# Fitting an antibody to a helical face of ribosome-binding factor A

The surface covered by this antibody was a helical face of ribosome-binding factor A from Gammaproteobacteria, together with the loops beside it. A phenylalanine and several alanines formed a nonpolar patch, with charged side chains around it.

Target sequence: MRSRQRLYQRPKHFGRELRVADFIQKELADLLRNKVRDPRINASELSVPEVKVSRDLAYADVYVARFLEHPTPTDPTDETVLDVLQRAAGFFRSELAARHSMRTTPELRFHLDRTEAEARRIEELLAQVRRA

Starting antibody Fv: VH: QVQLQQPGTDLVKPGASVKLSCKASGYIIEDLPMHWVKQRPGQGLEWIGNIFALLNIINQNEKFKNKATLTVDKSSSTAYMHLSSLTSEDSAVYYCAIKQDSLNYWGQGTTLTVSS VL: DIVMTQSQKFMSTSVGDRVSVTCKASQNVRNLVAWYQQKPGQSPKALIYSASNRHSGVPDRFTGSGSGTDFTLTISDVQSEDLTEYFCEQYSSSLTTFGGGTKLEIK

Backbone model:
């Protein structure tokens, strides 16, 4: 990272959205771990592998992944977790603004990171081809 | 639209407890943090704490940790603040308010009088 | 805790004047300051957030400025309805604090 701790200390003509994305990723992970007390949002089972910030800094697309070592029928669905996170987007935006003096803080849009699911689907398709 | 409704007055005796209410309408009460603010007569604003029911987050001024307990009843869309062991120092107007960028929606306040 | 100090409890001004209400934080609160107006017998009304952003419906004559520790609410072309009380608030941490208030009075 060229700008490790100070997003606005040495701005460049491009890359500002990447620095804001890194800040959001770090601080959201901290908020999920240290502030959230809802059982549907268990920080040990959630990660934020990627954040993409628009060039105008208006929006941040936050990708959330779940890892359930031993899933049960009573576990909340991915859709339920996403709904709670999206309904809390204003709260998270306010907390991010409190942690850094940005002129504007992007609006948060939460998405599921389906990279592991897509990888498993590809492996299943490849296994089917090999057996045929 | 967004409205916060509080009873106008409450009269209680020293040593008793009271549960102040704040009924929310125009939004889902759990989706925004509910703040509570105290104002003694002729004095300024004192932040008591907030509760964000969607994520079960409570933040509270240390001065009020043994005085005030914040809860939300989602089914009645009502936030409550329970005040215990009341003294004359607790006589004040108590506001509920919700915050987006700042505390931009306020209840009308409940005037609590603690008197024998 | 972060102390917000409004050094003048009372300020005298006249309709049409420009007046500035000041607020000093005991430590750096970045731009995370809000300003509120409170008329007698009423709930506070939010004017400014993030030090300089006006809430919707707040007249242009209200201007917020400052960062770090020193903050100012400026009222240009003071109106008679502006002769009331103003509070600053910091929200740079989970523990919010208010200033002691400044009452604007007719000179």
């Amino acid at each position: 990272m060229r700008s490790r701790q100070r997003l606005y200390q040495r701005p460049k003509h491009f890359g500002r959205e990447l620095r804001v994305a890194d800040f959001i990723q770090k601080e959201l992970a901290d908020l999920l771990r240290n502030k959230v007390r809802d059982p549907r949002i268990n920080a040990s089972e959630l990660s934020v592998p990627e954040v993409k910030v628009s060039r105008d800094l208006a929006y941040a697309d936050v990708y959330v992944a779940r890892f359930l070592e031993h899933p049960t029928p009573t576990d909340p669905t991915d859709e339920t977790v996403l709904d709670v996170l999206q309904r809390a987007a204003g709260f998270f935006r306010s907390e991010l603004a409190a942690r850094h003096s940005m002129r504007t803080t992007p609006e948060l849009r939460f998405h599921l990171d389906r990279t592991e699911a897509e990888a498993r689907r590809i492996e299943e398709l490849l296994a089917q081809v090999r057996r045929a | 639209q967004v409205q916060l409704q509080q009873p106008g007055t409450d009269l209680v005796k020293p040593g008793a407890s009271v549960k102040l209410s704040c009924k929310a309408s125009g939004y889902i009460i759990e989706d925004l943090p509910m703040h509570w603010v105290k104002q003694r007569p002729g004095q300024g604003l004192e932040w008591i704490g907030n509760i964000f029911a969607l994520l079960n987050i409570i933040n509270q001024n240390e001065k009020f940790k043994n005085k005030a307990t914040l809860t939300v009843d989602k089914s009645s869309s009502t936030a409550y603040m329970h005040l215990s062991s009341l003294t004359s120092e607790d006589s004040a107007v108590y506001y509920c308010a919700i915050k987006q960028d700042s505390l931009n929606y306020w209840g009308q306040g409940t005037t609590l009088t603690v008197s024998s | 805790d972060i102390v917000m100090t409004q050094s003048q409890k009372f300020m005298s001004t006249s309709v049409g004047d420009r007046v500035s209400v000041t607020c000093k934080a005991s430590q750096n609160v970045r731009n995370l300051v809000a300003w509120y107006q409170q008329k007698p017998g009423q709930s506070p009304k939010a004017l400014i957030y993030s030090a300089s952003n006006r809430h919707s419906g707040v007249p242009d004559r209200f201007t917020g400025s400052g960062s770090g520790t020193d903050f100012t609410l400026t009222i240009s072309d003071v109106q008679s309805e502006d002769l009331t009380e103003y509070f600053c608030e910091q929200y740079s941490s989970s523990l919010t604090t208010f200033g002691g208030g400044t009452k604007l009075e007719i000179k």

Residues are numbered sequentially along each chain, without an antibody numbering scheme. All structures and outcomes here were predictions, with no binding measurements behind them.

At the start, heavy-chain Phe52, Leu54, Leu55 and Ile57, in the binding loop CDR-H2, gathered around target Ala88 and Phe91. Heavy-chain Glu30 and Asp31 formed salt bridges with target Arg87, while light-chain Arg30 and Leu32 met target Ala98. This antibody served as the first working design.

## Round 1: light-chain S52N

Light-chain S52N scored about level with the working design and was not kept. Neither serine nor the larger asparagine made lasting contact with the target from this CDR-L2 position, which probably explained the indifference.

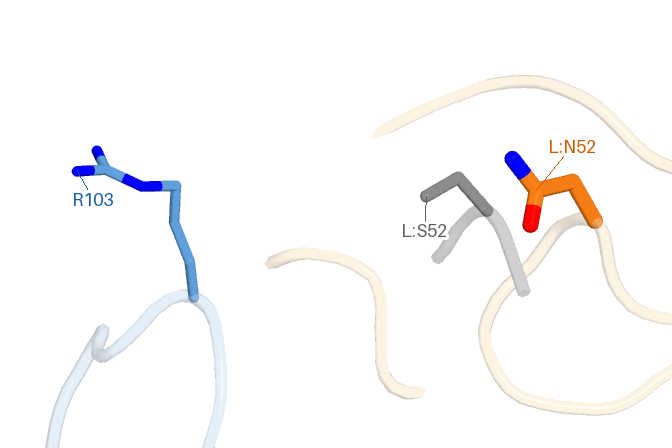
Light-chain S52N with target Arg103, showing the old side chain in gray, the new one in orange and the target residue in blue. Dashes in these pictures mark polar contacts in a single prediction; the description keeps to bonds found in a majority of the models.

## Round 2: heavy-chain F52M and N56H

Together, heavy-chain F52M and N56H in CDR-H2 scored much like the working design, which stayed unchanged. Methionine, flexible and nonpolar, covered target Ala88 and Phe91 as phenylalanine had. Histidine preserved asparagine's contact with target Arg37, but lay against target Asp38 without the earlier hydrogen bond.

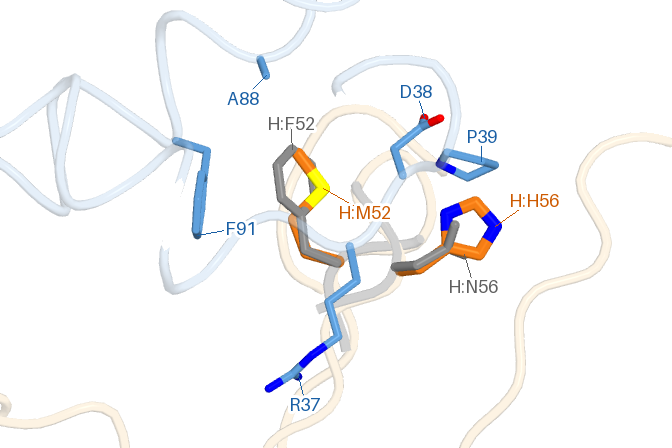
Heavy-chain F52M and N56H with target Arg37, Asp38, Ala88 and Phe91.

## Round 3: heavy-chain D31Y and L55Y

With heavy-chain D31Y and L55Y, the antibody scored far below the working design, and both were discarded. Asp31 in CDR-H1 had paired with target Arg87, and Leu55 in CDR-H2 had nestled among target Val36, Ala88, Phe91 and Phe92. The variant could not be placed reliably on the target. Lost charge pairing and crowding by tyrosine were both plausible causes, but this round could not separate them.

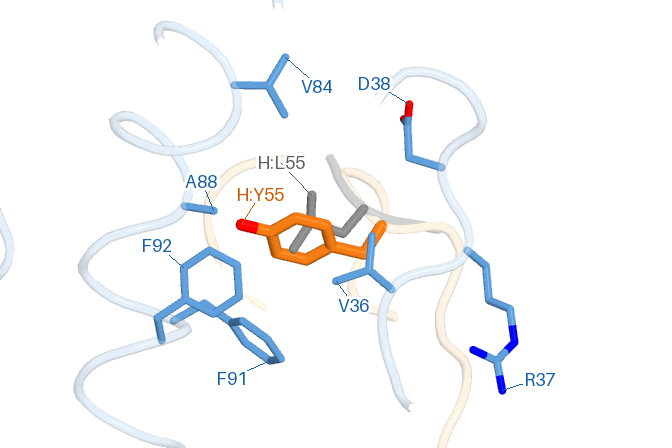
Heavy-chain L55Y laid onto the earlier design's pose, among target Val36, Ala88, Phe91 and Phe92.

## Round 4: heavy-chain L54M

Heavy-chain L54M scored far below the working design and was dropped. This CDR-H2 leucine had rested against target Val84, Arg87 and Ala88, with a backbone hydrogen bond to target Arg40. Methionine gave no dependable binding arrangement to inspect. Since both side chains are nonpolar, leucine's branched shape may have been what mattered.

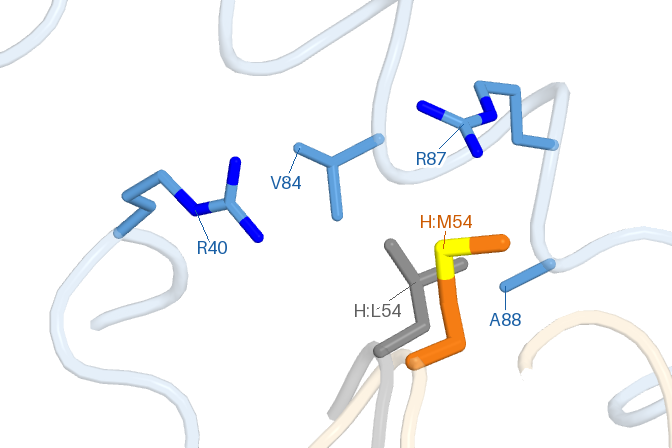
Heavy-chain L54M with target Arg40, Val84, Arg87 and Ala88.

## Round 5: light-chain N31H and S94D

The combination of light-chain N31H and S94D scored above the working design and replaced it. In CDR-L3, serine had only grazed target Lys35, whereas aspartate formed a salt bridge with it. In CDR-L1, histidine brushed target His100 and Met102, where asparagine had held no steady contact.

The gain came despite like charges approaching each other: light-chain Asp94 lay near target Glu95, and heavy-chain Lys74 near target Arg40. The salt bridge was an appealing explanation, but neither substitution was tested alone.

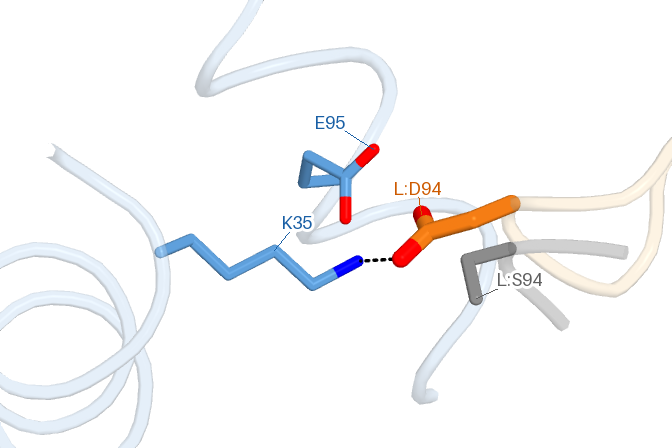
Light-chain S94D with target Lys35 and Glu95.

## Round 6: heavy-chain D31Y

On its own, heavy-chain D31Y scored far below the working design, so aspartate stayed. Tyrosine removed the CDR-H1 charge that had paired with target Arg87, and the complex could no longer be modelled with confidence. That suggested an important salt bridge. This substitution could also have accounted for round 3, leaving the effect of heavy-chain L55Y unresolved.

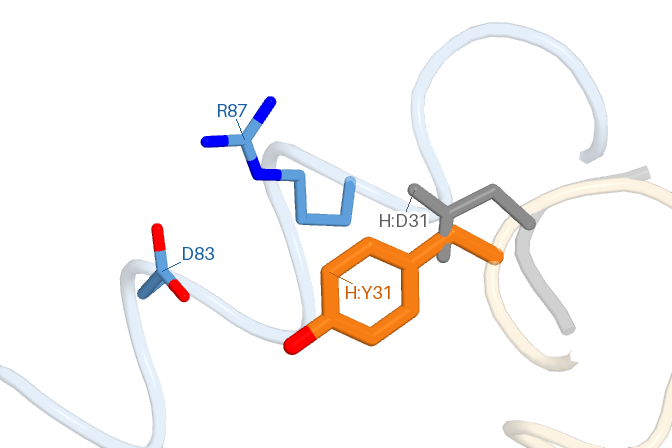
Heavy-chain D31Y with target Asp83 and Arg87.

## Round 7: light-chain R30N

Light-chain R30N scored above the working design and was carried forward. The CDR-L1 arginine had hydrogen-bonded to the backbone of target Ala98, while asparagine settled against target Ser101. That exchange did not obviously explain the gain, though a short, neutral side chain may have better suited a target loop bearing the positive Arg103.

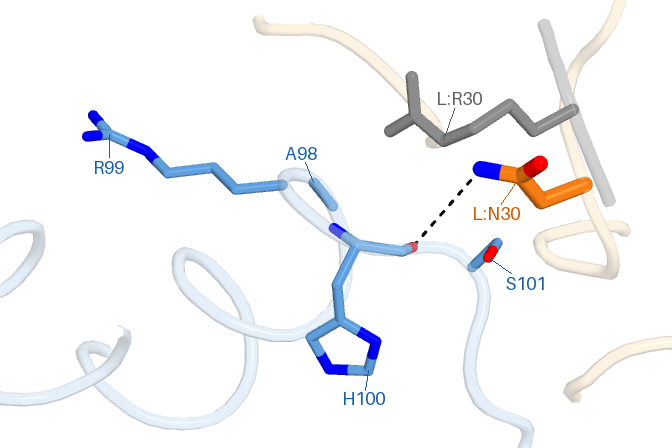
Light-chain R30N with target Ala98, Arg99, His100 and Ser101.

## Round 8: light-chain L32P

The light-chain L32P variant scored below the working design and was set aside. Both leucine and proline touched target Ala98, so the contacts offered no explanation. Proline restricts the backbone and lacks an amide hydrogen, which may have disturbed CDR-L1.

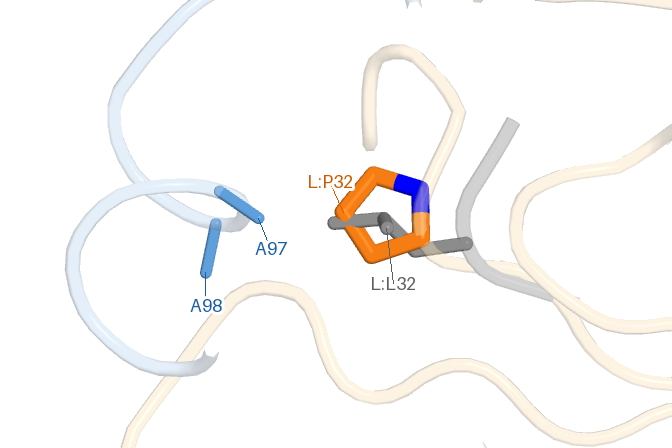
Light-chain L32P with target Ala97 and Ala98.

## Round 9: heavy-chain F52L and light-chain T96S

Pairing heavy-chain F52L with light-chain T96S produced a near tie with the working design, and neither was adopted. In CDR-H2, leucine retained contact with target Phe91 but lost Ala88. Heavy-chain Gln100 may have compensated by meeting target Gly90 and hydrogen-bonding to the Phe91 backbone. Neither threonine nor serine at the CDR-L3 position engaged the target steadily.

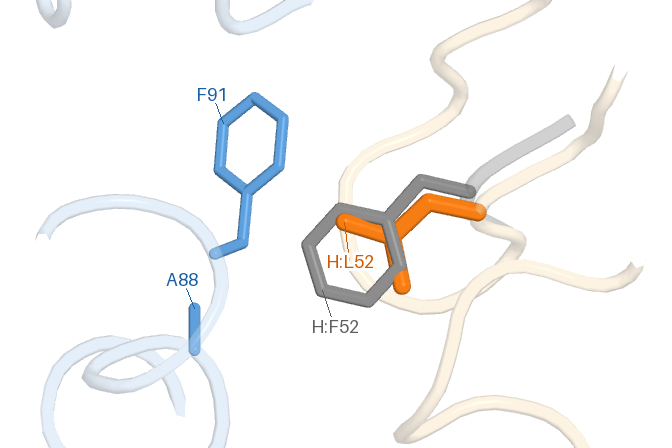
Heavy-chain F52L with target Ala88 and Phe91.

## Round 10: light-chain S92G

Light-chain S92G scored roughly even with the working design, so serine remained. Both residues only skimmed target Ala98, suggesting that this CDR-L3 side chain contributed little.

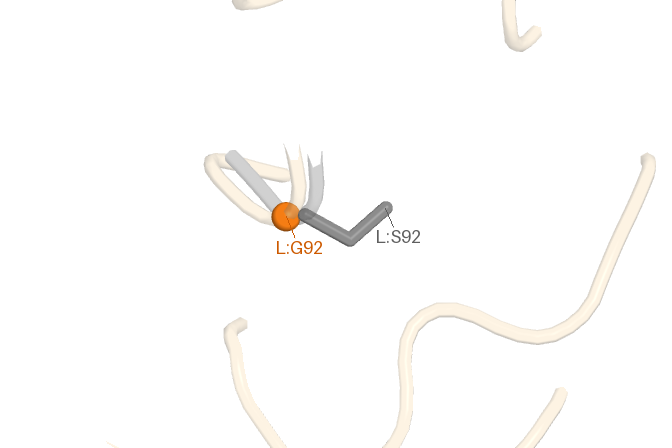
Light-chain S92G, with no target residue near enough to be drawn.

## Round 11: light-chain H31N and D94S

Light-chain H31N and D94S, which restored the starting residues, scored below the working design and were not retained. By now, light-chain His31 hydrogen-bonded to the backbone of target Met102 and leaned on target Arg103, whereas asparagine scarcely reached Met102. Serine gave up the salt bridge to target Lys35, and heavy-chain Leu54 lost its backbone hydrogen bond to target Arg40. The result supported the round 5 pair without dividing the credit.

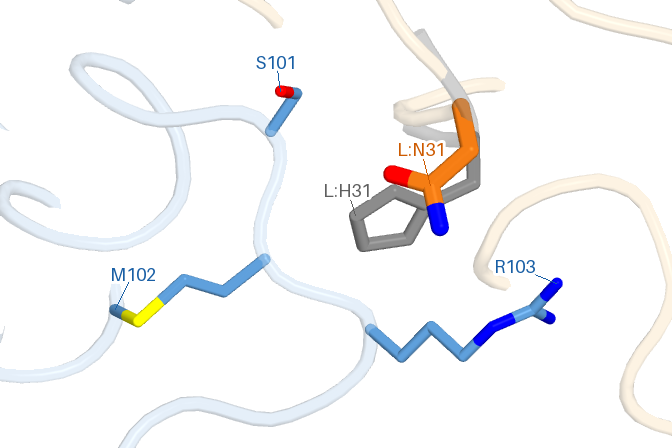
Light-chain H31N with target Ser101, Met102 and Arg103.

## Round 12: light-chain N30K and H31N

Carrying light-chain N30K and H31N, the antibody scored below the working design, which stood. Lysine traded contact with target Ser101 for a hydrogen bond to the Ala98 backbone, resembling the original arginine. Asparagine lost histidine's hold on target Met102 and Arg103. Either CDR-L1 change could have been responsible.

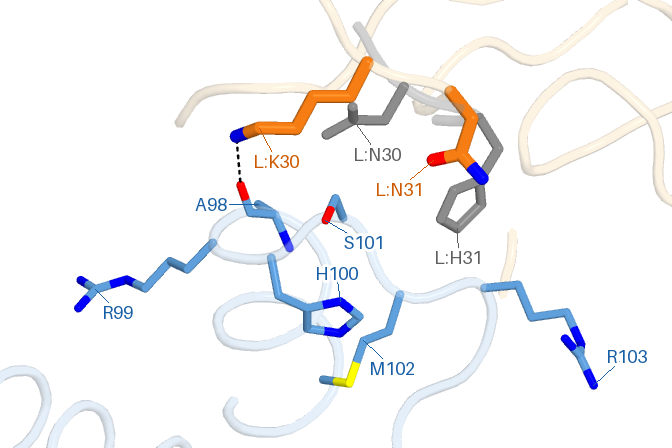
Light-chain N30K and H31N beside the target stretch from Ala98 to Arg103.

## Round 13: heavy-chain P33Y

Heavy-chain P33Y scored above the working design and became part of it. Proline in CDR-H1 had hardly reached target Phe91, but tyrosine packed against it, plausibly burying more of the aromatic ring.

Other contacts shifted too. In CDR-H3, heavy-chain Gln100 met target Gly90, and heavy-chain Asp101 formed a salt bridge with target Arg93. Heavy-chain Leu55 gained target Asp38 but lost Phe92, and heavy-chain Leu54 lost target Val84. The benefit may therefore have come partly from a resettling of the interface.

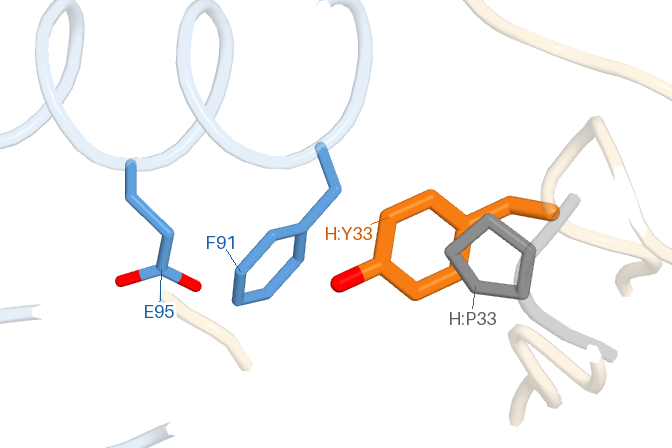
Heavy-chain P33Y with target Phe91 and Glu95.

## Round 14: heavy-chain I57K and light-chain D94K

Heavy-chain I57K with light-chain D94K scored below the working design, and both were dropped. The CDR-H2 lysine kept isoleucine's contact with target Phe91 and added a hydrogen bond to the backbone of target Lys35. The CDR-L3 lysine replaced the salt bridge to Lys35 with a like-charge pairing, a likely but unisolated cause. Elsewhere, heavy-chain Phe52 took over target Gly90 from heavy-chain Gln100, and light-chain Asn30 lost a hydrogen bond to the backbone of target His100.

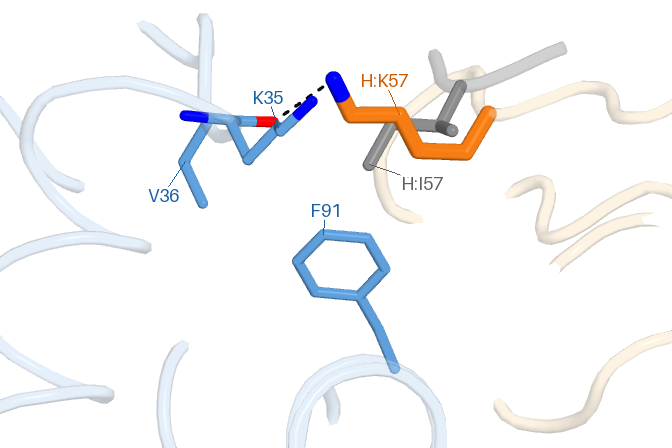
Heavy-chain I57K with target Lys35, Val36 and Phe91.

## Round 15: light-chain S92Q

With light-chain S92Q, the antibody scored on a par with the working design, which was retained. Where serine had grazed target Ala98, the longer glutamine hydrogen-bonded to its backbone. Heavy-chain Leu55 also reached target Ile41, and light-chain His31 hydrogen-bonded to the backbone of target Ser101. These additions brought no clear benefit, perhaps because new hydrogen bonds often just replace bonds to water.

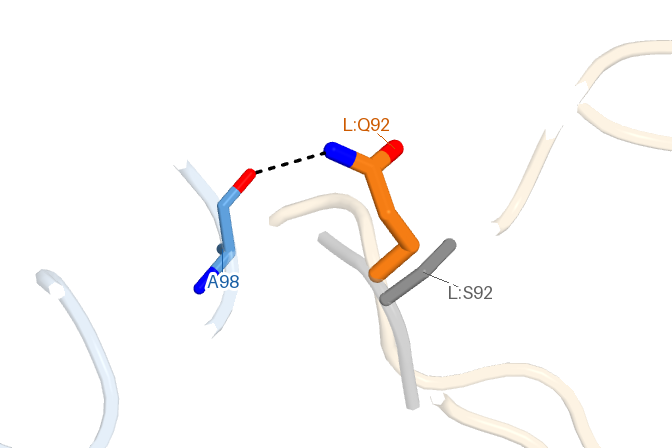
Light-chain S92Q with target Ala98.

## Round 16: light-chain L32F and S50A

Light-chain L32F and S50A together scored below the working design and were left out. In CDR-L1, leucine had covered target Ala97 and Ala98, while phenylalanine met only Ala97. In CDR-L2, alanine made a backbone hydrogen bond to target Arg103, which serine had merely brushed. Heavy-chain Gln100 lost target Gly90, and light-chain Asn30 lost its bond to target His100. The bulky ring may have fitted poorly, though its effect was not isolated.

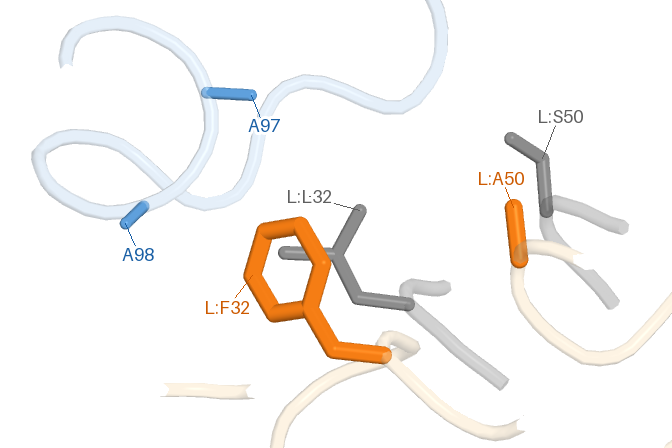
Light-chain L32F and S50A with target Ala97 and Ala98.

## The resulting design

The best design came from round 13 and scored far above the start, with a confidently predicted interface. It carried heavy-chain P33Y and light-chain R30N, N31H and S94D.

Final sequence: VH: QVQLQQPGTDLVKPGASVKLSCKASGYIIEDLYMHWVKQRPGQGLEWIGNIFALLNIINQNEKFKNKATLTVDKSSSTAYMHLSSLTSEDSAVYYCAIKQDSLNYWGQGTTLTVSS VL: DIVMTQSQKFMSTSVGDRVSVTCKASQNVNHLVAWYQQKPGQSPKALIYSASNRHSGVPDRFTGSGSGTDFTLTISDVQSEDLTEYFCEQYSSDLTTFGGGTKLEIK

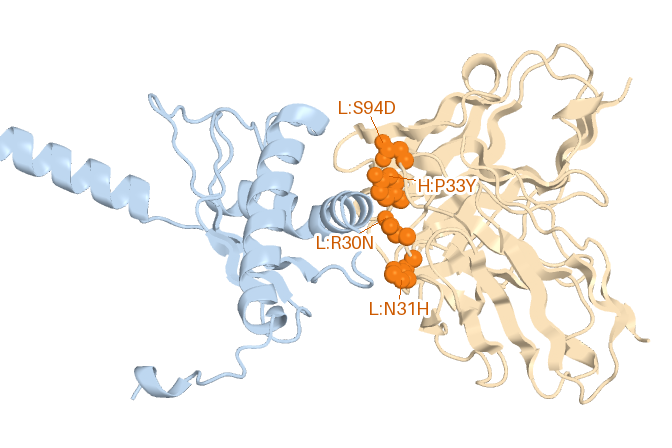
The whole final complex, with the target in pale blue, the antibody in pale orange and the side chains that differ from the start as orange spheres.

## What the predictions favored

Around target Ala88 and Phe91, the predictions favored a nonpolar heavy-chain cluster: tyrosine at 33 and leucine at 54, alongside Phe52, Leu55 and Ile57. Position 52 tolerated methionine or leucine in paired substitutions. Acidic side chains met the surrounding positive charges, with heavy-chain Glu30 and Asp31 facing target Arg87, heavy-chain Asp101 facing target Arg93, and light-chain Asp94 facing target Lys35.

Along target Ala97 to Arg103, the preferred light-chain residues were a small, neutral asparagine at 30, histidine at 31 and leucine at 32, although His31 and Asp94 were never varied alone. Light-chain positions 52 and 92 were indifferent to the changes tried.

The predictions argued most strongly against tyrosine at heavy-chain 31 and methionine at heavy-chain 54, and also against proline at light-chain 32. More tentatively, on paired evidence, they disfavored lysine at light-chain 30 or 94 and phenylalanine at light-chain 32.